# Nanobody substitutions against a Dyella DUF465 protein

The target was a DUF465 domain-containing protein from Dyella.

Target sequence: MHVIAELEQRLRDSRRLMALEEEHLRRVRDAGLDSTDAEWLLELRRRYIERLESRHDHIVARRMTAHANANVPLSTVSNEEVPQPQGISSHTV

Starting nanobody, numbered sequentially rather than by an antibody scheme: QVQLVESGGGLVQPGGSLRLSCAASGFTFSSHAMTWVRQAPGKGPEWIATISPGGATAYDDSTKGRFTISRDNAKNTLYLQMTSLKPEDTALYYCAKVDSSNIDAAFDGSMYRGPGTQVTVSS

Co-folded model of the target and the binder:
């Protein structure tokens, strides 16, 4: 059951990279240089983070539903109770 | 008509290296961002890296430091240098053209992709 922890680590890392990419864009603009590539990278990063957030929220919601059902006397906790996701890159928002 | 043909895959031992190539034709390669995506059997597509027309790069963190995306606009060719390969890197690797009107397709290669090249990491 490591999918949630993996997504949370990816989110932390991607948010750190976004902060660096924002700082880079500011430096490029302050230097009067062409900022097109830096802007493009930042937009791609934002969309990636949105996809990770949507995936994370979806899996967490499914885990909470499965956990609530497991409090019924049926043993539904087999250590793999998270429903199959539509994929990490699936759009869920 | 966009055509992308990947090559350079194969069987390699853990810790090994491979360099993948993606030969592009049918569009102005130098004007488009390009992406690498992989797909293991029974899994959804997994984004690896994207490179802008000007050579700026973004990577998924799971392969950053081991995989390097690059391009040669004069040869209309995209590359993926892979090092320190692990069994979990076993997948079909494919490249795709990214349209600015649909940046989200970079993450799953859902438009204008090649047939892929198989990478198998096994002892």
């Amino acid at each position: 059951m490591h999918v949630i922890a993996e997504l949370e680590q990816r989110l932390r890392d991607s948010r750190r990279l976004m902060a660096l990419e924002e700082e880079h864009l500011r430096r490029v603009r302050d230097a009067g240089l062409d900022s097109t590539d830096a802007e493009w990278l930042l937009e791609l990063r934002r969309r990636y983070i949105e996809r990770l957030e949507s995936r994370h929220d979806h899996i967490v919601a499914r885990r909470m539903t499965a956990h609530a059902n497991a409090n019924v006397p049926l043993s539904t906790v087999s250590n793999e109770e998270v429903p199959q996701p539509q994929g990490i890159s699936s759009h869920t928002v | 008509q966009v055509q992308l043909v990947e090559s350079g895959g194969g069987l390699v031992q853990p810790g090994g290296s491979l360099r993948l190539s993606c030969a592009a034709s049918g569009f102005t390669f130098s004007s488009h961002a390009m992406t690498w995506v992989r797909q293991a059997p029974g899994k959804g597509p997994e984004w690896i890296a994207t490179i802008s027309p000007g050579g700026a790069t973004a990577y998924d963190d799971s392969t950053k430091g081991r995989f390097t995306i690059s391009r040669d606009n004069a040869k209309n060719t995209l590359y993926l240098q892979m090092t320190s390969l692990k069994p979990e890197d076993t997948a079909l690797y494919y490249c795709a053209k990214v349209d600015s009107s649909n940046i989200d397709a970079a993450f799953d290669g859902s438009m204008y992709r090649g047939p892929g090249t198989q990478v198998t990491v096994s002892s």

Every structure and binding effect described here was computed, and none was measured.

## CDR3 and CDR2 around the target's Trp40 helix

The first candidate had arginine in place of Ser100 and glutamine in place of Ile103, both in CDR3. The modeled complex suggested much tighter binding than with the starting nanobody. Ser100 had made no lasting contact, whereas Arg100 formed a backbone hydrogen bond with target Trp40. Ile103 had rested only on target Leu44. Gln103 lay against target Trp40, Glu43, Leu44 and Arg47, and hydrogen-bonded to Arg47 and the Trp40 backbone.

An amide probably suited this partly polar surface, although the two effects could not be separated here. Both substitutions were carried forward, making this the reference, meaning the best design so far.

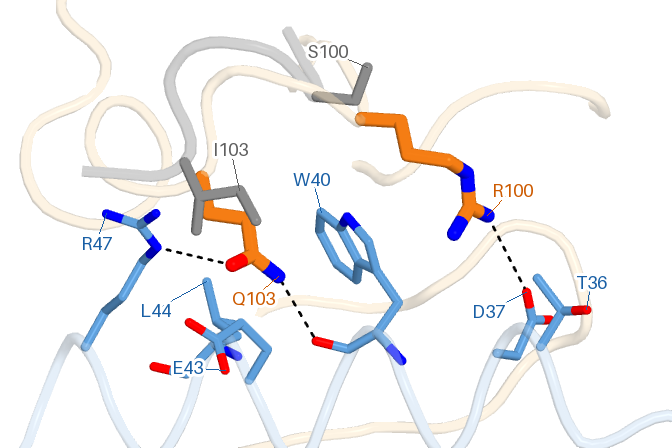
Arg100 and Gln103 (orange) replacing serine and isoleucine (gray), with target residues including Trp40, Leu44 and Arg47 (blue). Dashes in these pictures mark polar contacts in a single prediction; the description keeps to bonds found in a majority of the models.

In comparison to the reference, the candidate with leucine in place of Ala58 in CDR2 and lysine in place of Arg100 showed a predicted loss of affinity. Ala58 had only grazed the target, while Leu58 pressed on target Leu44 and Arg45. Lys100 touched target Trp40 without the backbone hydrogen bond. The binder shifted, and its Asp60 lost a salt bridge to target Arg10, so the added packing may have cost polar contacts.

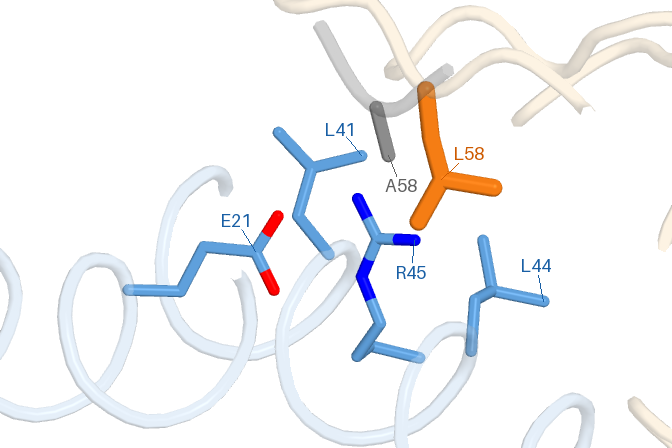
Leucine in place of Ala58, beside target Glu21, Leu41, Leu44 and Arg45.

Introducing arginine in place of Gly54 in CDR2 and glutamate in place of Asp104 in CDR3 raised the predicted affinity. Arg54 kept glycine's backbone hydrogen bond to target Asp37 and added salt bridges to Asp34 and Asp37. Glu104, one methylene longer than aspartate, paired with target Arg51 as well as the original partner, Arg47. Either improvement in charge pairing could explain the gain. This candidate became the reference.

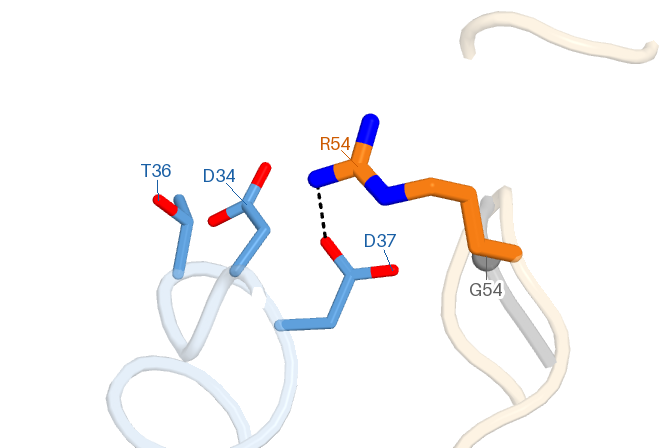
Arginine in place of Gly54, with target Asp34, Thr36 and Asp37.

## CDR2 and the patch around target Asp37

The bottom line on aspartate in place of Ser52 and tryptophan in place of Arg54 was far poorer predicted binding. Ser52 had hydrogen-bonded to target Asp37, and Arg54 had bridged Asp34 and Asp37. Neither replacement held a stable contact, and the nanobody docked differently. Adding a negative charge while removing a positive one plausibly set this loop against the acidic patch.

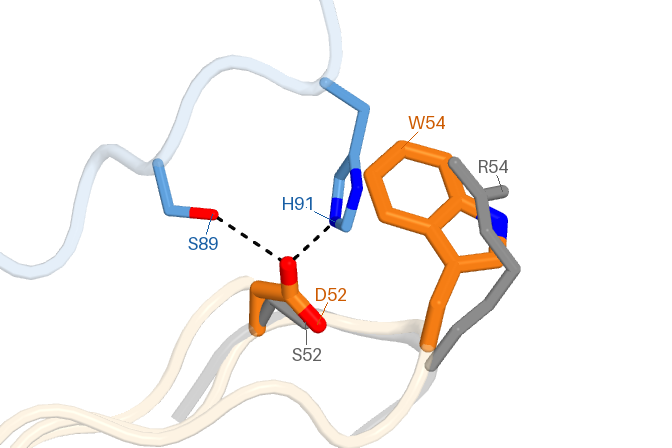
Asp52 and Trp54 overlaid on serine and arginine, with target Ser89 and His91.

With tyrosine in place of Ser52 and valine in place of Ala58, the nanobody was predicted to bind much less readily. The serine had sat against target Asp37, and the alanine had skimmed Glu21, Leu41 and Arg45. The new complex could not be placed reliably, so crowding by the larger side chains was only a guess.

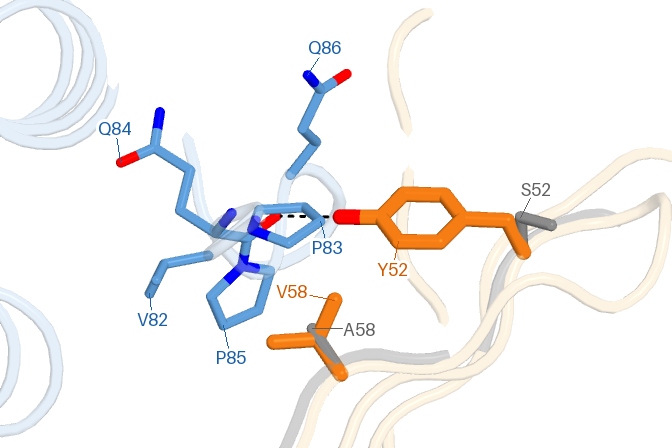
Tyr52 and Val58 overlaid on serine and alanine, with target Val82 through Gln86.

There was reason to expect that isoleucine in place of Thr57 in CDR2, with asparagine in place of Asp99 in CDR3, made binding weaker. Thr57 had brushed target Leu41, and Asp99 had brushed Trp40. Ile57 remained marginal, and Asn99 had no persistent partner. The effect may have been indirect, since the binder moved and its Ser52 and Arg54 lost their hydrogen bonds to target Asp37.

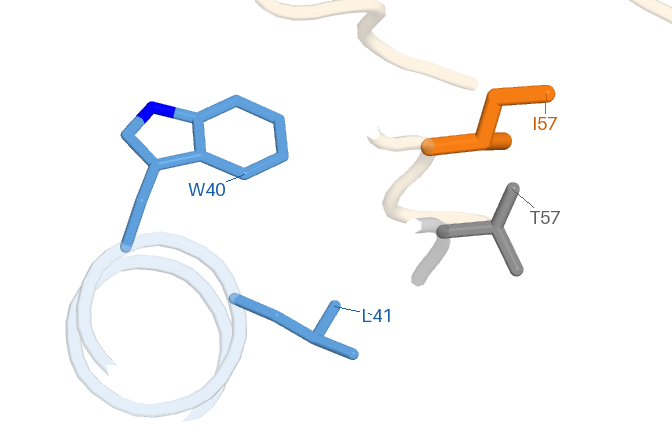
Isoleucine in place of Thr57, near target Trp40 and Leu41.

Modeling suggested that tyrosine in place of Arg54 and glutamine in place of Glu104 greatly loosened binding. The original residues had formed salt bridges to target Asp34 and Asp37, and to target Arg47 and Arg51, respectively. Neutral side chains cannot make those pairings, a likely explanation, though no trustworthy arrangement of the complex emerged to inspect.

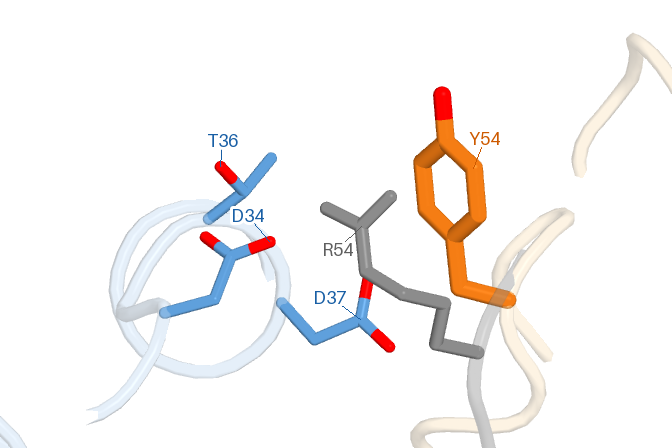
Tyrosine in place of Arg54, with target Asp34, Thr36 and Asp37.

## CDR3 along target Trp40 to Arg51

Against the reference, the candidate with tyrosine in place of both Arg100 and Gln103 showed a large loss of computed affinity. Tyr100 gave up arginine's hold on target Trp40. Tyr103 still touched target Leu44 and Arg47 but made neither of glutamine's hydrogen bonds. The binder also slid, breaking the salt bridge from its Asp60 to target Arg10. The two rings apparently fitted less well than the flexible polar chains.

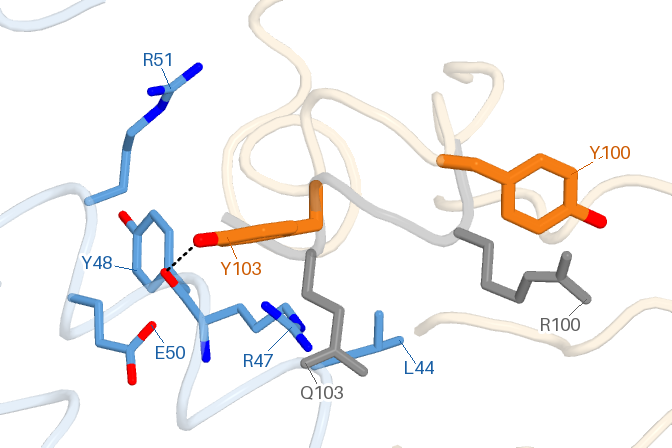
Tyrosines in place of Arg100 and Gln103, with target Leu44, Arg47, Tyr48 and Arg51.

Introducing tryptophan in place of Gln103 on its own lowered the predicted affinity. Trp103 covered the same target residues, Trp40, Glu43, Leu44 and Arg47, but without the hydrogen bonds to Arg47 and the Trp40 backbone. The hydrogen bonds from CDR2 to target Asp37 also disappeared. This suggested that glutamine's polar bonds mattered beyond simply filling the space.

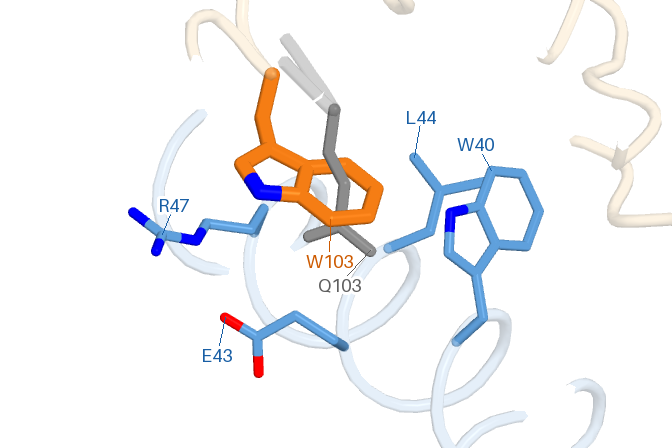
Tryptophan in place of Gln103, among target Trp40, Glu43, Leu44 and Arg47.

For glutamate in place of Asp108 in CDR3, the verdict was much poorer predicted binding. Glu108 kept the salt bridge to target Arg51 and even added packing there, so the local contacts did not explain the result. Farther off, binder Ser52 and Arg54 lost their hydrogen bonds to target Asp37, perhaps a cost of accommodating the longer acid.

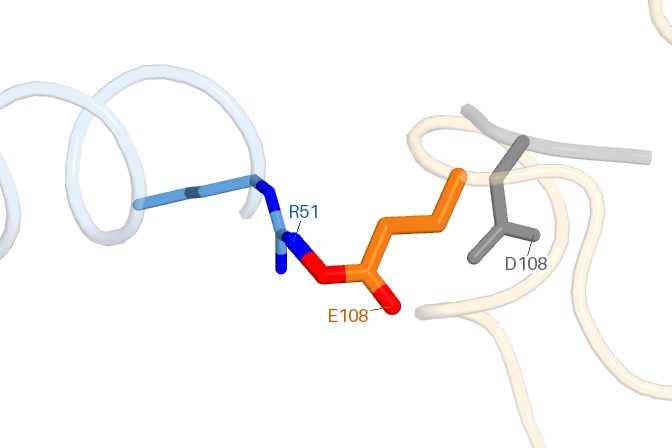
Glutamate in place of Asp108, beside target Arg51.

Given methionine in place of Ala33 in CDR1 and tryptophan in place of Phe107 in CDR3, the modeled nanobody bound far less readily. Met33 still met target Trp40, and Trp107 still met target Leu44, Arg47, Tyr48 and Arg51. However, that Trp40 lost its packing with binder Val98 and its backbone hydrogen bond with binder Arg100. Extra bulk at either site may have pushed neighbors out of position.

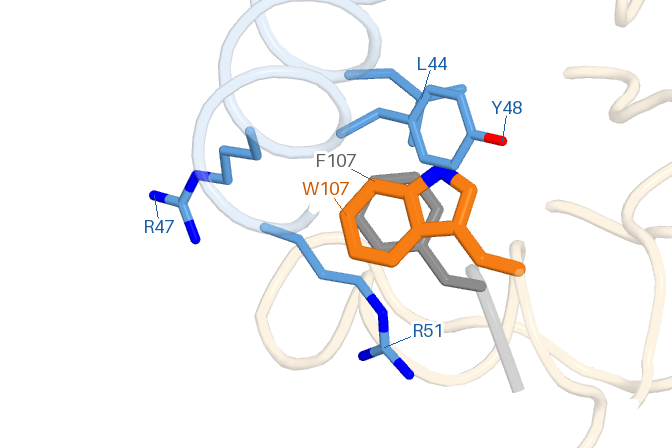
Tryptophan in place of Phe107, with target Leu44, Arg47, Tyr48 and Arg51.

Tyrosine in place of Arg100 together with isoleucine in place of Gln103 could be expected to make binding weaker. Tyr100 lay on target Trp40, and Ile103 retained all of glutamine's packing partners, but the hydrogen bonds from both positions were gone. Again, covering this surface seemed insufficient without them, and the reference stayed unchanged.

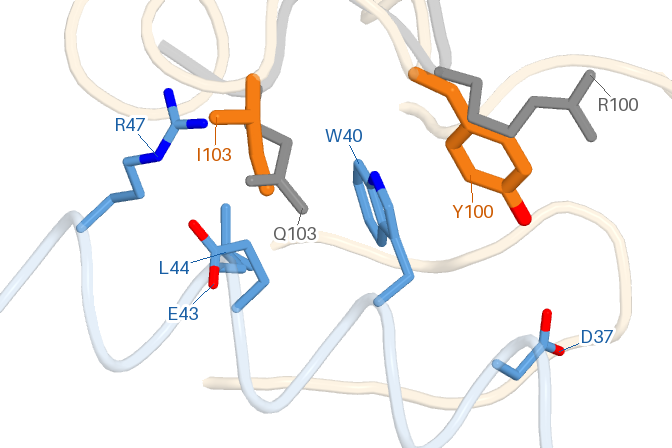
Tyr100 and Ile103 replacing arginine and glutamine, with target Asp37, Trp40, Leu44 and Arg47.

## The CDR2 and CDR3 sides of the helical face

The modeled complex suggested that valine in place of Ser52 tightened binding. Serine's hydrogen bond to target Asp37 was exchanged for packing against Asp37, Trp40 and Leu41. Binder Arg100 gained a salt bridge to that aspartate, while binder Arg54 lost its backbone bond to it. A compact hydrophobic group seemed to suit a site where the candidates carrying aspartate or tyrosine had fared badly. Val52 was kept in the new reference.

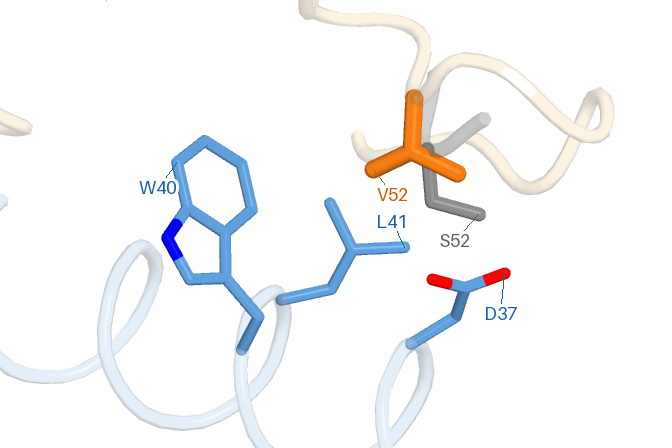
Valine in place of Ser52, with target Asp37, Trp40 and Leu41.

Compared with this reference, the binder carrying serine in place of Asp108 showed a large predicted drop in affinity. The salt bridge to target Arg51 vanished, and the short, neutral serine found no regular partner. Taken with the glutamate result, this implied that both charge and length mattered here.

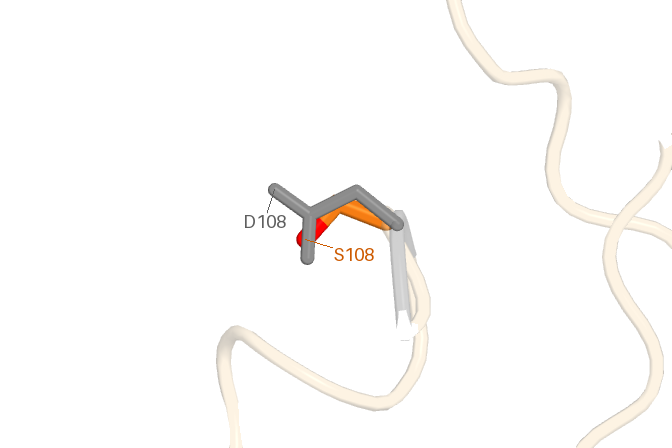
Serine in place of Asp108, with the two binders overlaid.

Putting asparagine in place of Thr57 and methionine in place of Phe107 sharply lowered the computed affinity. Binder position 57 still only skimmed target Leu41, and Met107 touched the same residues as the phenylalanine, while binder Ala33 parted from target Trp40. The contacts explained little, though a rigid ring may have filled the site better than a flexible chain.

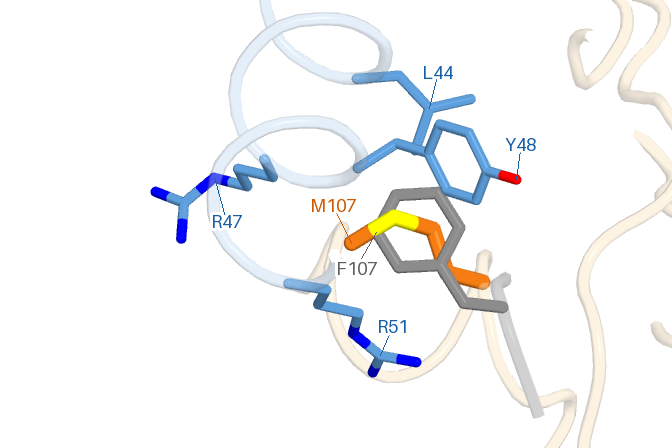
Methionine in place of Phe107, with target Leu44, Arg47, Tyr48 and Arg51.

The upshot of aspartate in place of Tyr59 in CDR2 was poorer predicted binding. The backbone hydrogen bond to target Arg45 survived, but the nanobody shifted. Its Trp47, Thr50 and Lys64 came away from target Arg45, Trp40 and Leu17, respectively, although some new packing appeared along CDR2. The tyrosine may have braced this side of the binder.

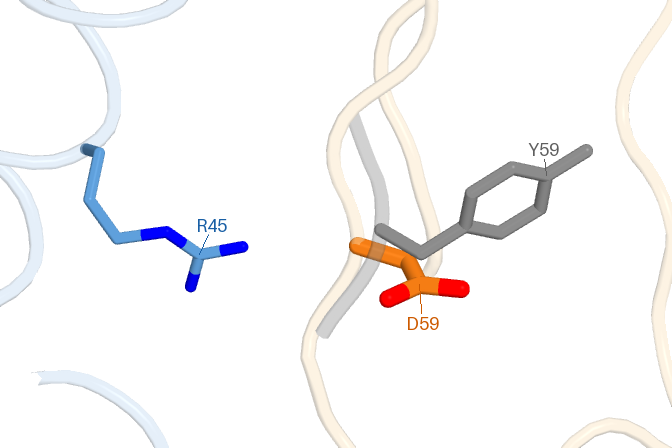
Aspartate in place of Tyr59, beside target Arg45.

With serine in place of Val52 and isoleucine in place of Gln103, both returns to starting residues, the nanobody was expected to bind much less readily. Ser52 touched only target Trp40. Ile103 touched only target Leu44 and Arg47, with no hydrogen bonds, and binder Arg100 lost its salt bridge to target Asp37. This agreed with the earlier evidence for valine and glutamine, and both stayed.

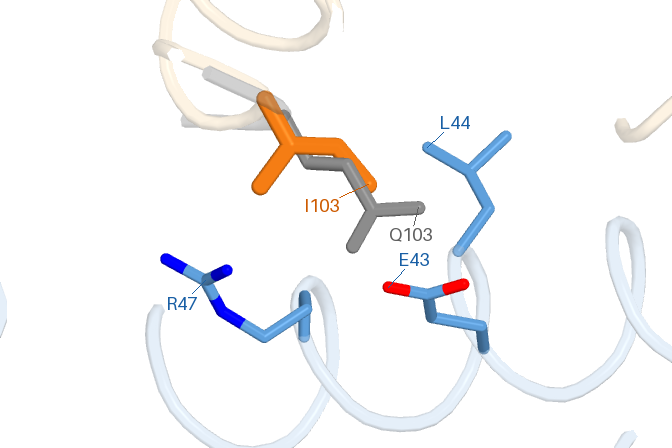
Isoleucine in place of Gln103, with target Glu43, Leu44 and Arg47.

## The whole interface

The best design overall carried Val52, Arg54, Arg100, Gln103 and Glu104. It was predicted to bind far better than the starting nanobody, through a confidently modeled interface.

Final sequence: QVQLVESGGGLVQPGGSLRLSCAASGFTFSSHAMTWVRQAPGKGPEWIATIVPRGATAYDDSTKGRFTISRDNAKNTLYLQMTSLKPEDTALYYCAKVDRSNQEAAFDGSMYRGPGTQVTVSS

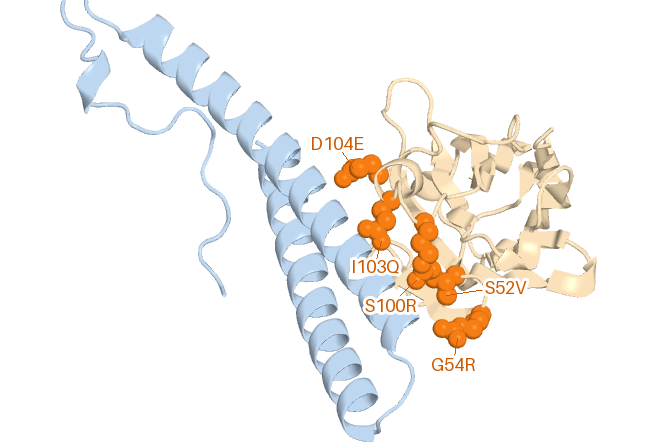
The final complex, with the target pale blue, the binder pale orange and the substituted side chains as orange spheres.

The predictions favored a binder that packed against target Trp40, Leu44 and Tyr48 and matched the charges on either side. At the acidic end, that meant binder Arg54 facing target Asp34 and Asp37, with binder Arg100 also reaching Asp37. At the basic end, it meant binder Glu104 facing target Arg47 and Arg51, and specifically aspartate at binder position 108. In between, the preferred binder residues were a compact hydrophobic valine at 52, a hydrogen-bonding glutamine at 103 and the original Phe107. Tyr59 was worth retaining, and framework Asp60 added a salt bridge to target Arg10.

The predictions disfavored lengthening or neutralizing binder Asp108 and trading Gln103's hydrogen bonds for packing alone. On the less certain evidence of paired substitutions, they also argued against removing the binder's charges at 54, 100 and 104, placing an acid or a ring at 52, and adding bulk at 33, 58 or 107.